# Minibinder variants against D,D-heptose 1,7-bisphosphate phosphatase

The target was D,D-heptose 1,7-bisphosphate phosphatase from a Gemmatimonadota bacterium.

Target sequence: MSARRPAVLLDRDGTLNENLPQGVTRAGEFVPIPGAFEAVGRLTAAGWPVSVITNQSGISKGIVTREIVEAVHARCRELAAAHGGRFDAFYYADDLPGSGAPRRKPRPGMILEAAADHGYDLFRSYLVGDSSRDLLAARAAGCTPVLVLTGRGREALAAEGPAPEHVFEDLAAAVDWILARRS

Starting binder sequence: MSEEEEDERELKYVFEIPVKQNGEEREMYYPAKDKDELKKLLADYYDLLKKFHDDGDIEFPEGFFEEVEKLLK

In silico complex, binder last:
Amino acid sequence: MSARRPAVLLDRDGTLNENLPQGVTRAGEFVPIPGAFEAVGRLTAAGWPVSVITNQSGISKGIVTREIVEAVHARCRELAAAHGGRFDAFYYADDLPGSGAPRRKPRPGMILEAAADHGYDLFRSYLVGDSSRDLLAARAAGCTPVLVLTGRGREALAAEGPAPEHVFEDLAAAVDWILARRS
Amino acid sequence: MSEEEEDERELKYVFEIPVKQNGEEREMYYPAKDKDELKKLLADYYDLLKKFHDDGDIEFPEGFFEEVEKLLK
């Protein structure tokens, strides 16, 4: 029917790697969450395209460089490749919190860009993340929001408002569920 | 105050767009703190949204792009 394909979009900090209060500001601070890159491999093996959607305001705060962010993303590609996984792209927004910038989650700009660039079917796609920003950005773009309890996920689950519909302990569990739905 | 709270605190507008995909009713929406933010979002992504529509991926409501163009003038 549609030429577009469903995708799994991933938050980075708190979903693929351990979340830090100031973010990952140098390559040595990057710590993969157990099972996360194996889960990317499972998505790839099942034919799901994967892209990363991440806020990186540390760039505008001057505490991380674009060069370091790109090095972290190269490391992500290496870790995924060890499990047969691939990423289509990494989208990151350097906008400051509270700026209202269309690219910065909870606004949907990066998700719309990824769908246009890679031919994703937004209404059959998922955004998996650890924060309310991820859930809101997914809804804004028409994707299915998926909360993981790694990173800040328990805070997001405890927040006031409608309870998230799809909540899992980590990315590996979320991927189990995604793959079971469309096997 | 957390970054999440800063990003969400002043969202006063939710621009809900009823759309269709393959004949099914769907919704998209765009949060913004004010009309200027909404205009910026629509200006930045007008061509992308128009392409989704013209390619038949997402059917936007009749008159939608005309209304957006009026907003951007």

Every structure and effect reported here was a computed prediction, not a measurement.

## 1. Position 33

Substituting K to D at position 33 presumably made the binder inferior to the starting design in binding the target. The loop lysine had only grazed target R107, and the aspartate found no lasting contact despite its complementary charge. Elsewhere, binder E3 lost its salt bridge to target R133, so the cost may have been indirect. The starting design remained the parent sequence.

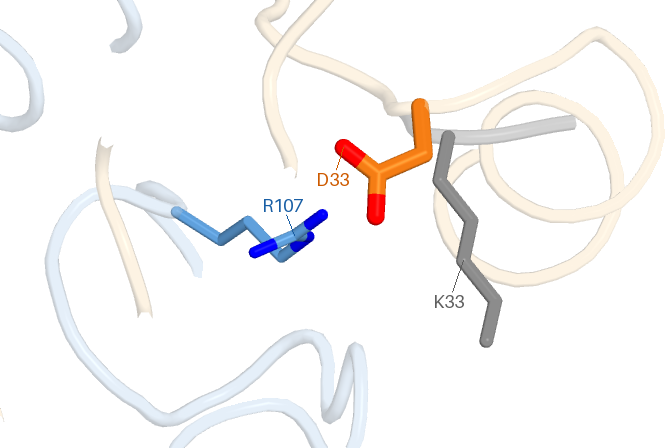
K to D at position 33 near target R107, with the old side chain in gray, the new one in orange and target residues in blue. Throughout, dashed lines are the polar contacts of just the one model drawn; the discussion ignores those that don't recur across predictions.

## 2. Position 37

With E to Q at position 37 installed, the variant was predicted to be an inferior binder and was dropped. The glutamate, in helix 2, had rested against target G100 and formed a salt bridge with target R107. Glutamine, similar in size but neutral, made only a hydrogen bond to that arginine, suggesting that the negative charge mattered.

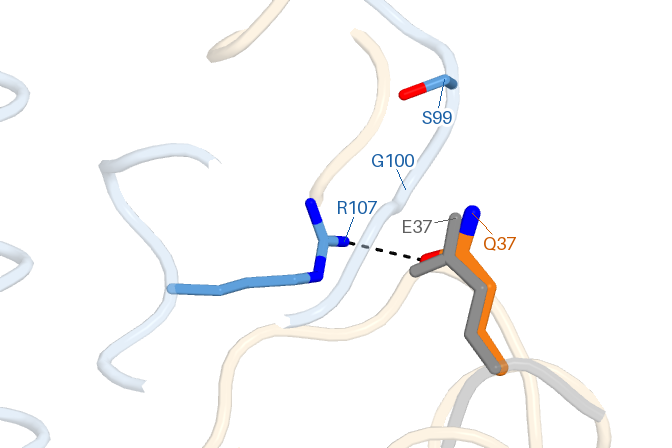
E to Q at position 37, with target S99, G100 and R107.

## 3. Position 4

When E to Q at position 4 was assessed, the modelled binder performed like the parent sequence, which was retained. In helix 1, the glutamate had hydrogen-bonded to the backbone of target S132 and leaned on target R133. Glutamine gave up the latter contact but still bonded to the serine, so a neutral polar group appeared sufficient.

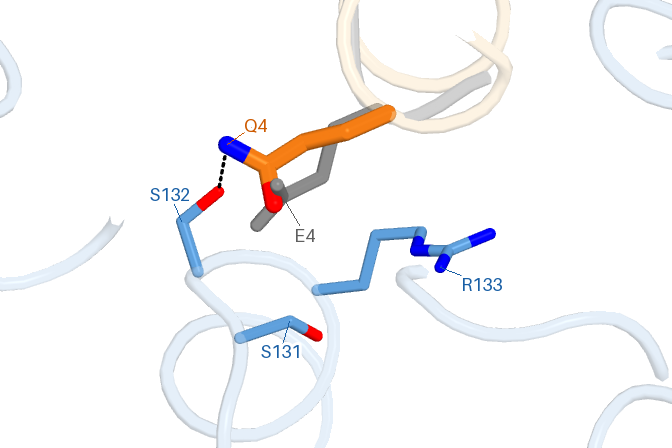
E to Q at position 4, with target S131, S132 and R133.

## 4. Positions 37 and 44

The substitutions were E to I at position 37 and D to E at position 44; the predicted hold on the target was looser. Both sat in helix 2. Isoleucine could not form the salt bridge to target R107, while the longer binder E44 reached target P102 more fully. Losing the charge at position 37 was the likelier cause, as in variant 2, although the two effects were not separated. Neither was kept.

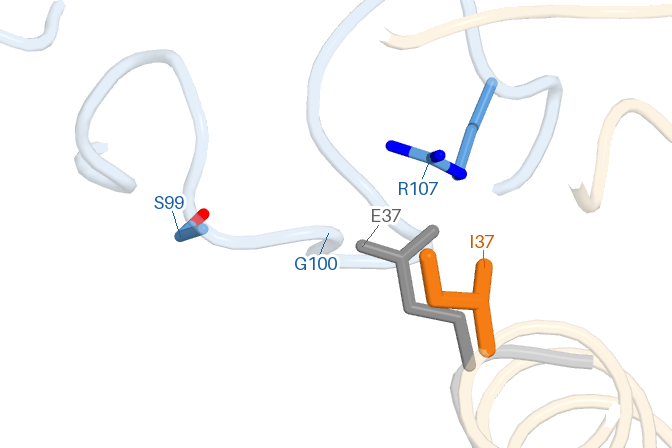
E to I at position 37, with target S99, G100 and R107.

## 5. Position 37

For binding the target, E to D at position 37 was predicted to make the binder superior to the parent sequence. Aspartate preserved the salt bridge to target R107 while letting go of target G100. Along the same helix, binder Y45 traded its hydrogen bond with target E113 for one with the backbone of target P102. The shorter acid may have let the helix settle better without sacrificing the charge pair. This variant became the parent sequence.

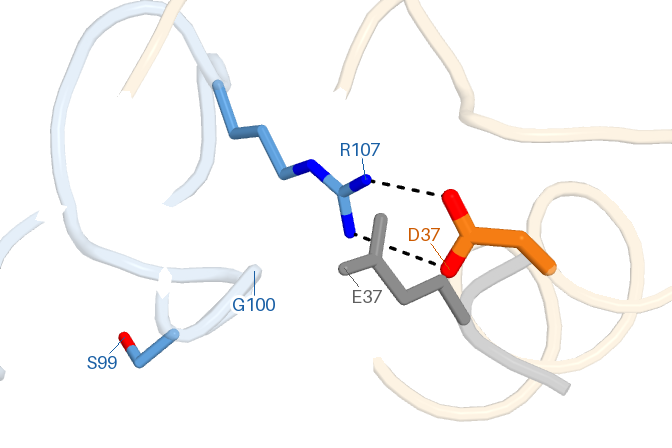
E to D at position 37, with target S99, G100 and R107.

## 6. Position 45

Carrying Y to N at position 45, the variant was expected to be an equivalent binder and was not adopted. The helix 2 tyrosine had contacted target P102, P108, G109 and L112, of which asparagine reached only the last. A new backbone hydrogen bond between binder Y29 and target R139 may have offset the lost ring contacts.

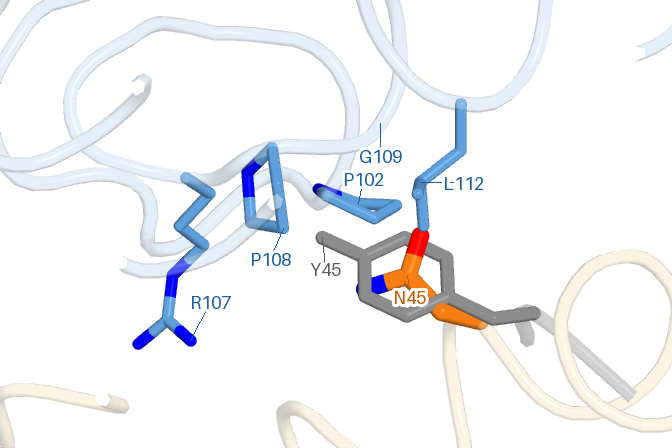
Y to N at position 45, with target P102, P108, G109 and L112.

## 7. Position 8

On assessment of E to L at position 8, the binder outperformed the parent sequence in the prediction. The helix 1 glutamate had lain against target L136, whereas leucine settled against target P106 and R133. A nonpolar side chain plausibly suited the proline ring and the arginine's hydrocarbon stem. The backbone bond between binder Y29 and target R139 also appeared, and L8 was carried forward.

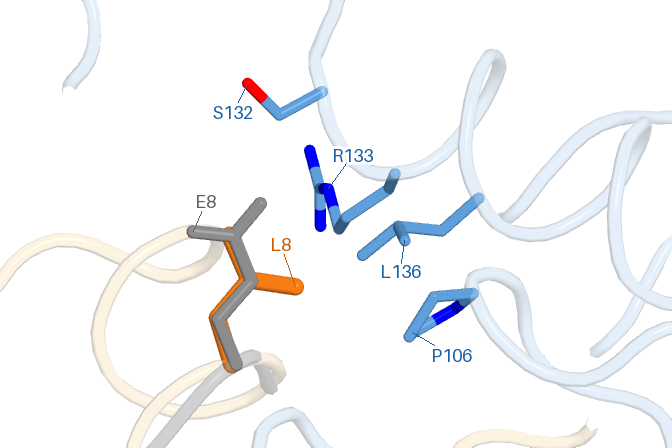
E to L at position 8, with target P106, S132, R133 and L136.

## 8. Positions 3 and 32

This variant combined E to M at position 3 with A to L at position 32, and its computed hold was far looser. In helix 1, binder E3 had formed salt bridges with target K61 and R104 and a hydrogen bond with target S57. Methionine lost these, retaining only the packing against target P97. Position 32, in strand 2, merely brushed target R107 before and after. Removing the acid from a positively charged patch probably did most of the damage, though it was not tested alone. Both substitutions were discarded.

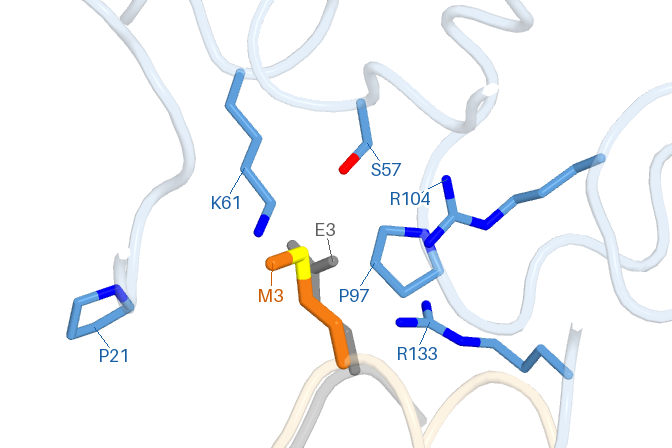
E to M at position 3, with target S57, K61, P97 and R104.

## 9. Positions 41 and 49

Together, L to A at position 41 and L to R at position 49 made predicted binding far inferior to that of the parent sequence. Binder L41 had covered target P102 and R107, but the small alanine scarcely reached the arginine. Position 49, also in helix 2, had little target contact with either side chain. Lost packing, or a new charge disturbing the binder's own fold, could have been responsible. The pair was rejected.

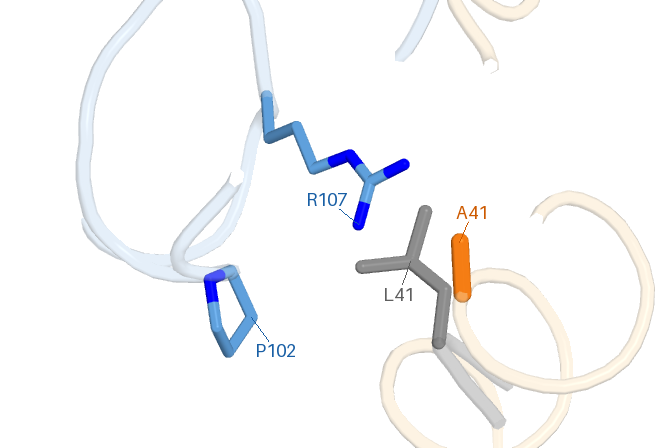
L to A at position 41, with target P102 and R107.

## 10. Positions 30 and 57

With Y to R at position 30 and D to E at position 57 installed, the variant was predicted to be a much poorer binder. The strand 2 tyrosine had packed against target P108 and A140; arginine offered only a hydrogen bond to the latter's backbone. Neighbouring binder Y29 lost its backbone bonds to target R139 and A140. Since the loop acid at position 57 kept its salt bridge to target R4, the disrupted strand seemed the likelier cause. The parent sequence stood.

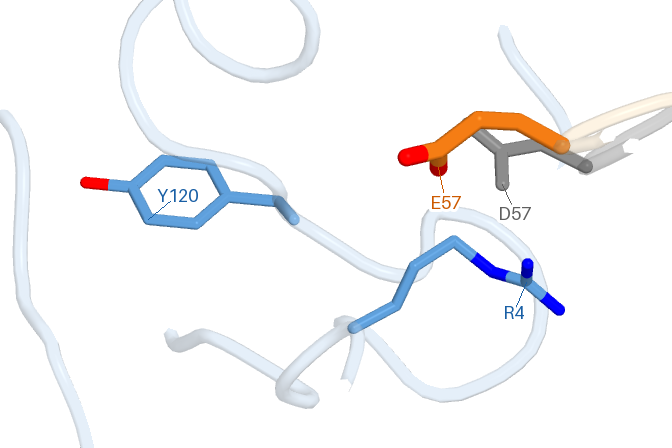
D to E at position 57, with target R4 and Y120.

## 11. Positions 21 and 28

When Q to H at position 21 and M to L at position 28 were assessed, the modelled binder outperformed the parent sequence. In strand 1, histidine preserved the glutamine's hydrogen bond to target D121 and contact with target F123, and added packing against target D121 and R124. In strand 2, leucine stayed on target F123 but lost target A141. The flat ring and the less flexible leucine may have fitted this patch better, but neither could be credited alone. Both were carried forward.

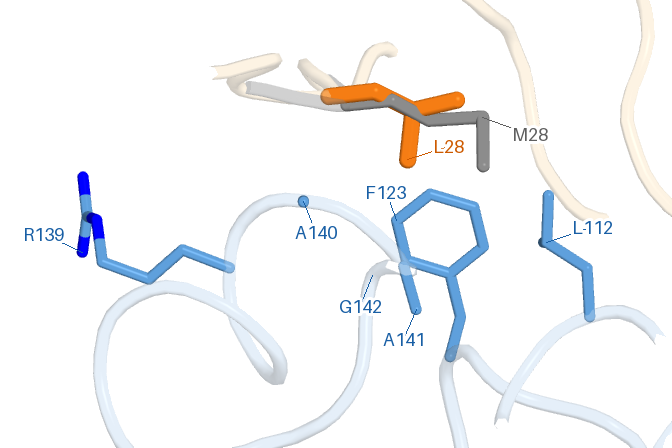
M to L at position 28, with target F123, A140 and A141.

## 12. Positions 11 and 52

The substitutions were L to F at position 11 and F to Y at position 52; the expected hold on the target was much looser. Loop position 11 contacted target G100, P106 and R107 either way. In helix 2, binder F52 had nestled against target R4, L112, A115 and A116. Tyrosine lost the packing with target L112 and A115 and hydrogen-bonded to the former's backbone instead. Its hydroxyl may have suited this largely nonpolar site poorly, though added bulk at position 11 could also have contributed. Neither was adopted.

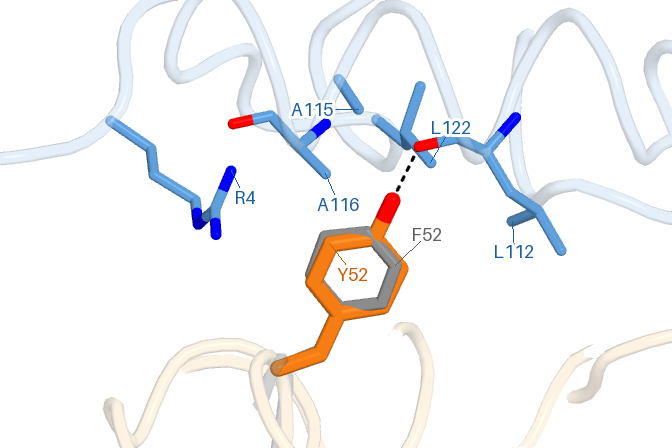
F to Y at position 52, with target R4, L112, A115 and A116.

## 13. Positions 29 and 30

In terms of predicted binding, Y to K at position 29 and Y to L at position 30 made the binder superior to the parent sequence. These strand 2 residues kept their partners: lysine retained the packing and backbone bond with target R139, and leucine lay against target P108 and A140. Nearby, binder L28 gained target A141, while helix 1 both gained and lost contacts. The contacts did not clearly explain the improvement. Both substitutions entered the parent sequence.

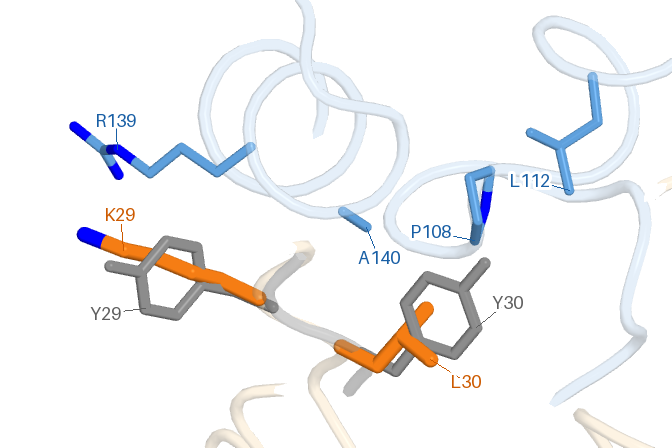
Y to K at position 29 and Y to L at position 30, with target P108, L112, R139 and A140.

## 14. Position 22

With N to D at position 22 in place, the variant was computed to be an equivalent binder and was set aside. The loop asparagine had no persistent target contact. Aspartate formed salt bridges with target R4 and R124 but also approached target D121, whose like charge may have cancelled the benefit.

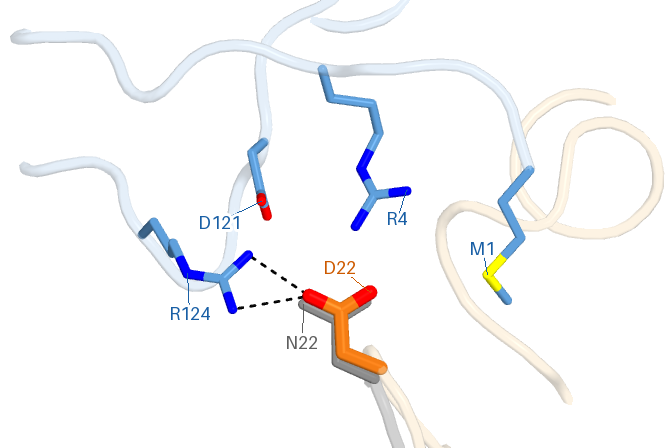
N to D at position 22, with target R4, D121 and R124.

## 15. Positions 22 and 57

Assessed with N to D at position 22 and D to S at position 57, the binder was predicted to perform like the parent sequence. Binder D22 again sat near target D121, now without its salt bridges. Binder S57 still lay against target R4, replacing a salt bridge with a hydrogen bond, so charge at this loop position seemed dispensable. Neither substitution was kept.

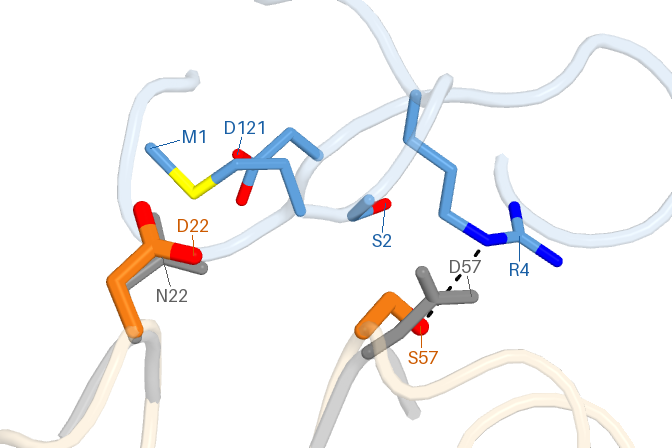
D to S at position 57 and N to D at position 22, with target R4 and D121.

## 16. Positions 49 and 55

This variant paired L to G at position 49 with D to N at position 55, and its modelled hold was looser. Glycine lost the leucine's faint contact with target L112, and asparagine lost the aspartate's salt bridge to target R4. Either the missing charge pair or a less stable helix 2, since glycine favors helices poorly, could have explained the result. The parent sequence was retained.

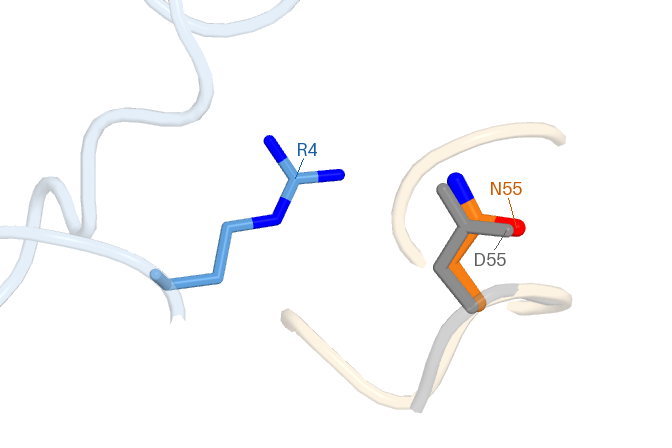
D to N at position 55, with target R4.

## The resulting design and what the predictions favored

Variant 13 was the best overall and was predicted to bind far better than the starting design. Its new residues were L8, H21, L28, K29, L30 and D37.

Final binder sequence: MSEEEEDLRELKYVFEIPVKHNGEERELKLPAKDKDDLKKLLADYYDLLKKFHDDGDIEFPEGFFEEVEKLLK

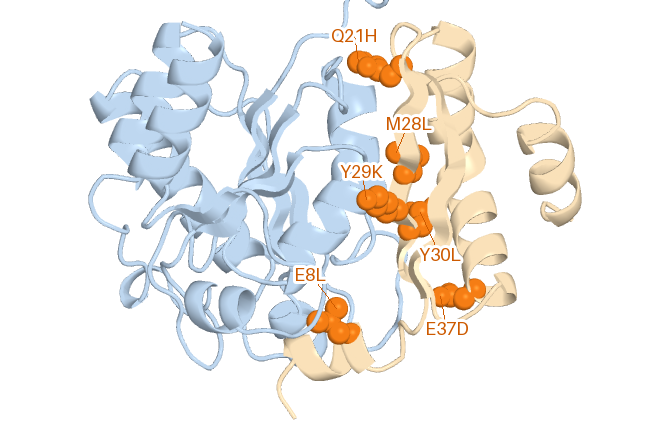
The final complex, with the target in pale blue, the binder in pale orange and side chains that differ from the start as orange spheres.

The predictions favored acids facing the target's basic residues: binder E3 at target K61 and R104, the unvaried binder D7 at target R104 and R133, and possibly binder D55 at target R4. The clearest case was position 37, opposite target R107, where aspartate beat glutamate and glutamate beat glutamine. Neutral polar side chains appeared adequate at positions 4 and 57.

They also favored nonpolar packing: binder L8 on target P106, binder L28 on target F123, binder L30 on target P108 and A140, binder L41 on target P102, and binder F52 on target L112 and A115. Binder H21 and the backbone of binder K29 supplied hydrogen bonds to target D121 and R139, respectively. Apart from L8, the evidence for these side chains came from paired substitutions.

The changes to avoid were neutralizing position 37 and placing aspartate at position 33. Less certainly, because they came in pairs, the predictions also disfavored removing the acid at position 3 or 55, shrinking L41, replacing L49 with arginine or glycine, putting arginine at position 30, and adding a hydroxyl to F52.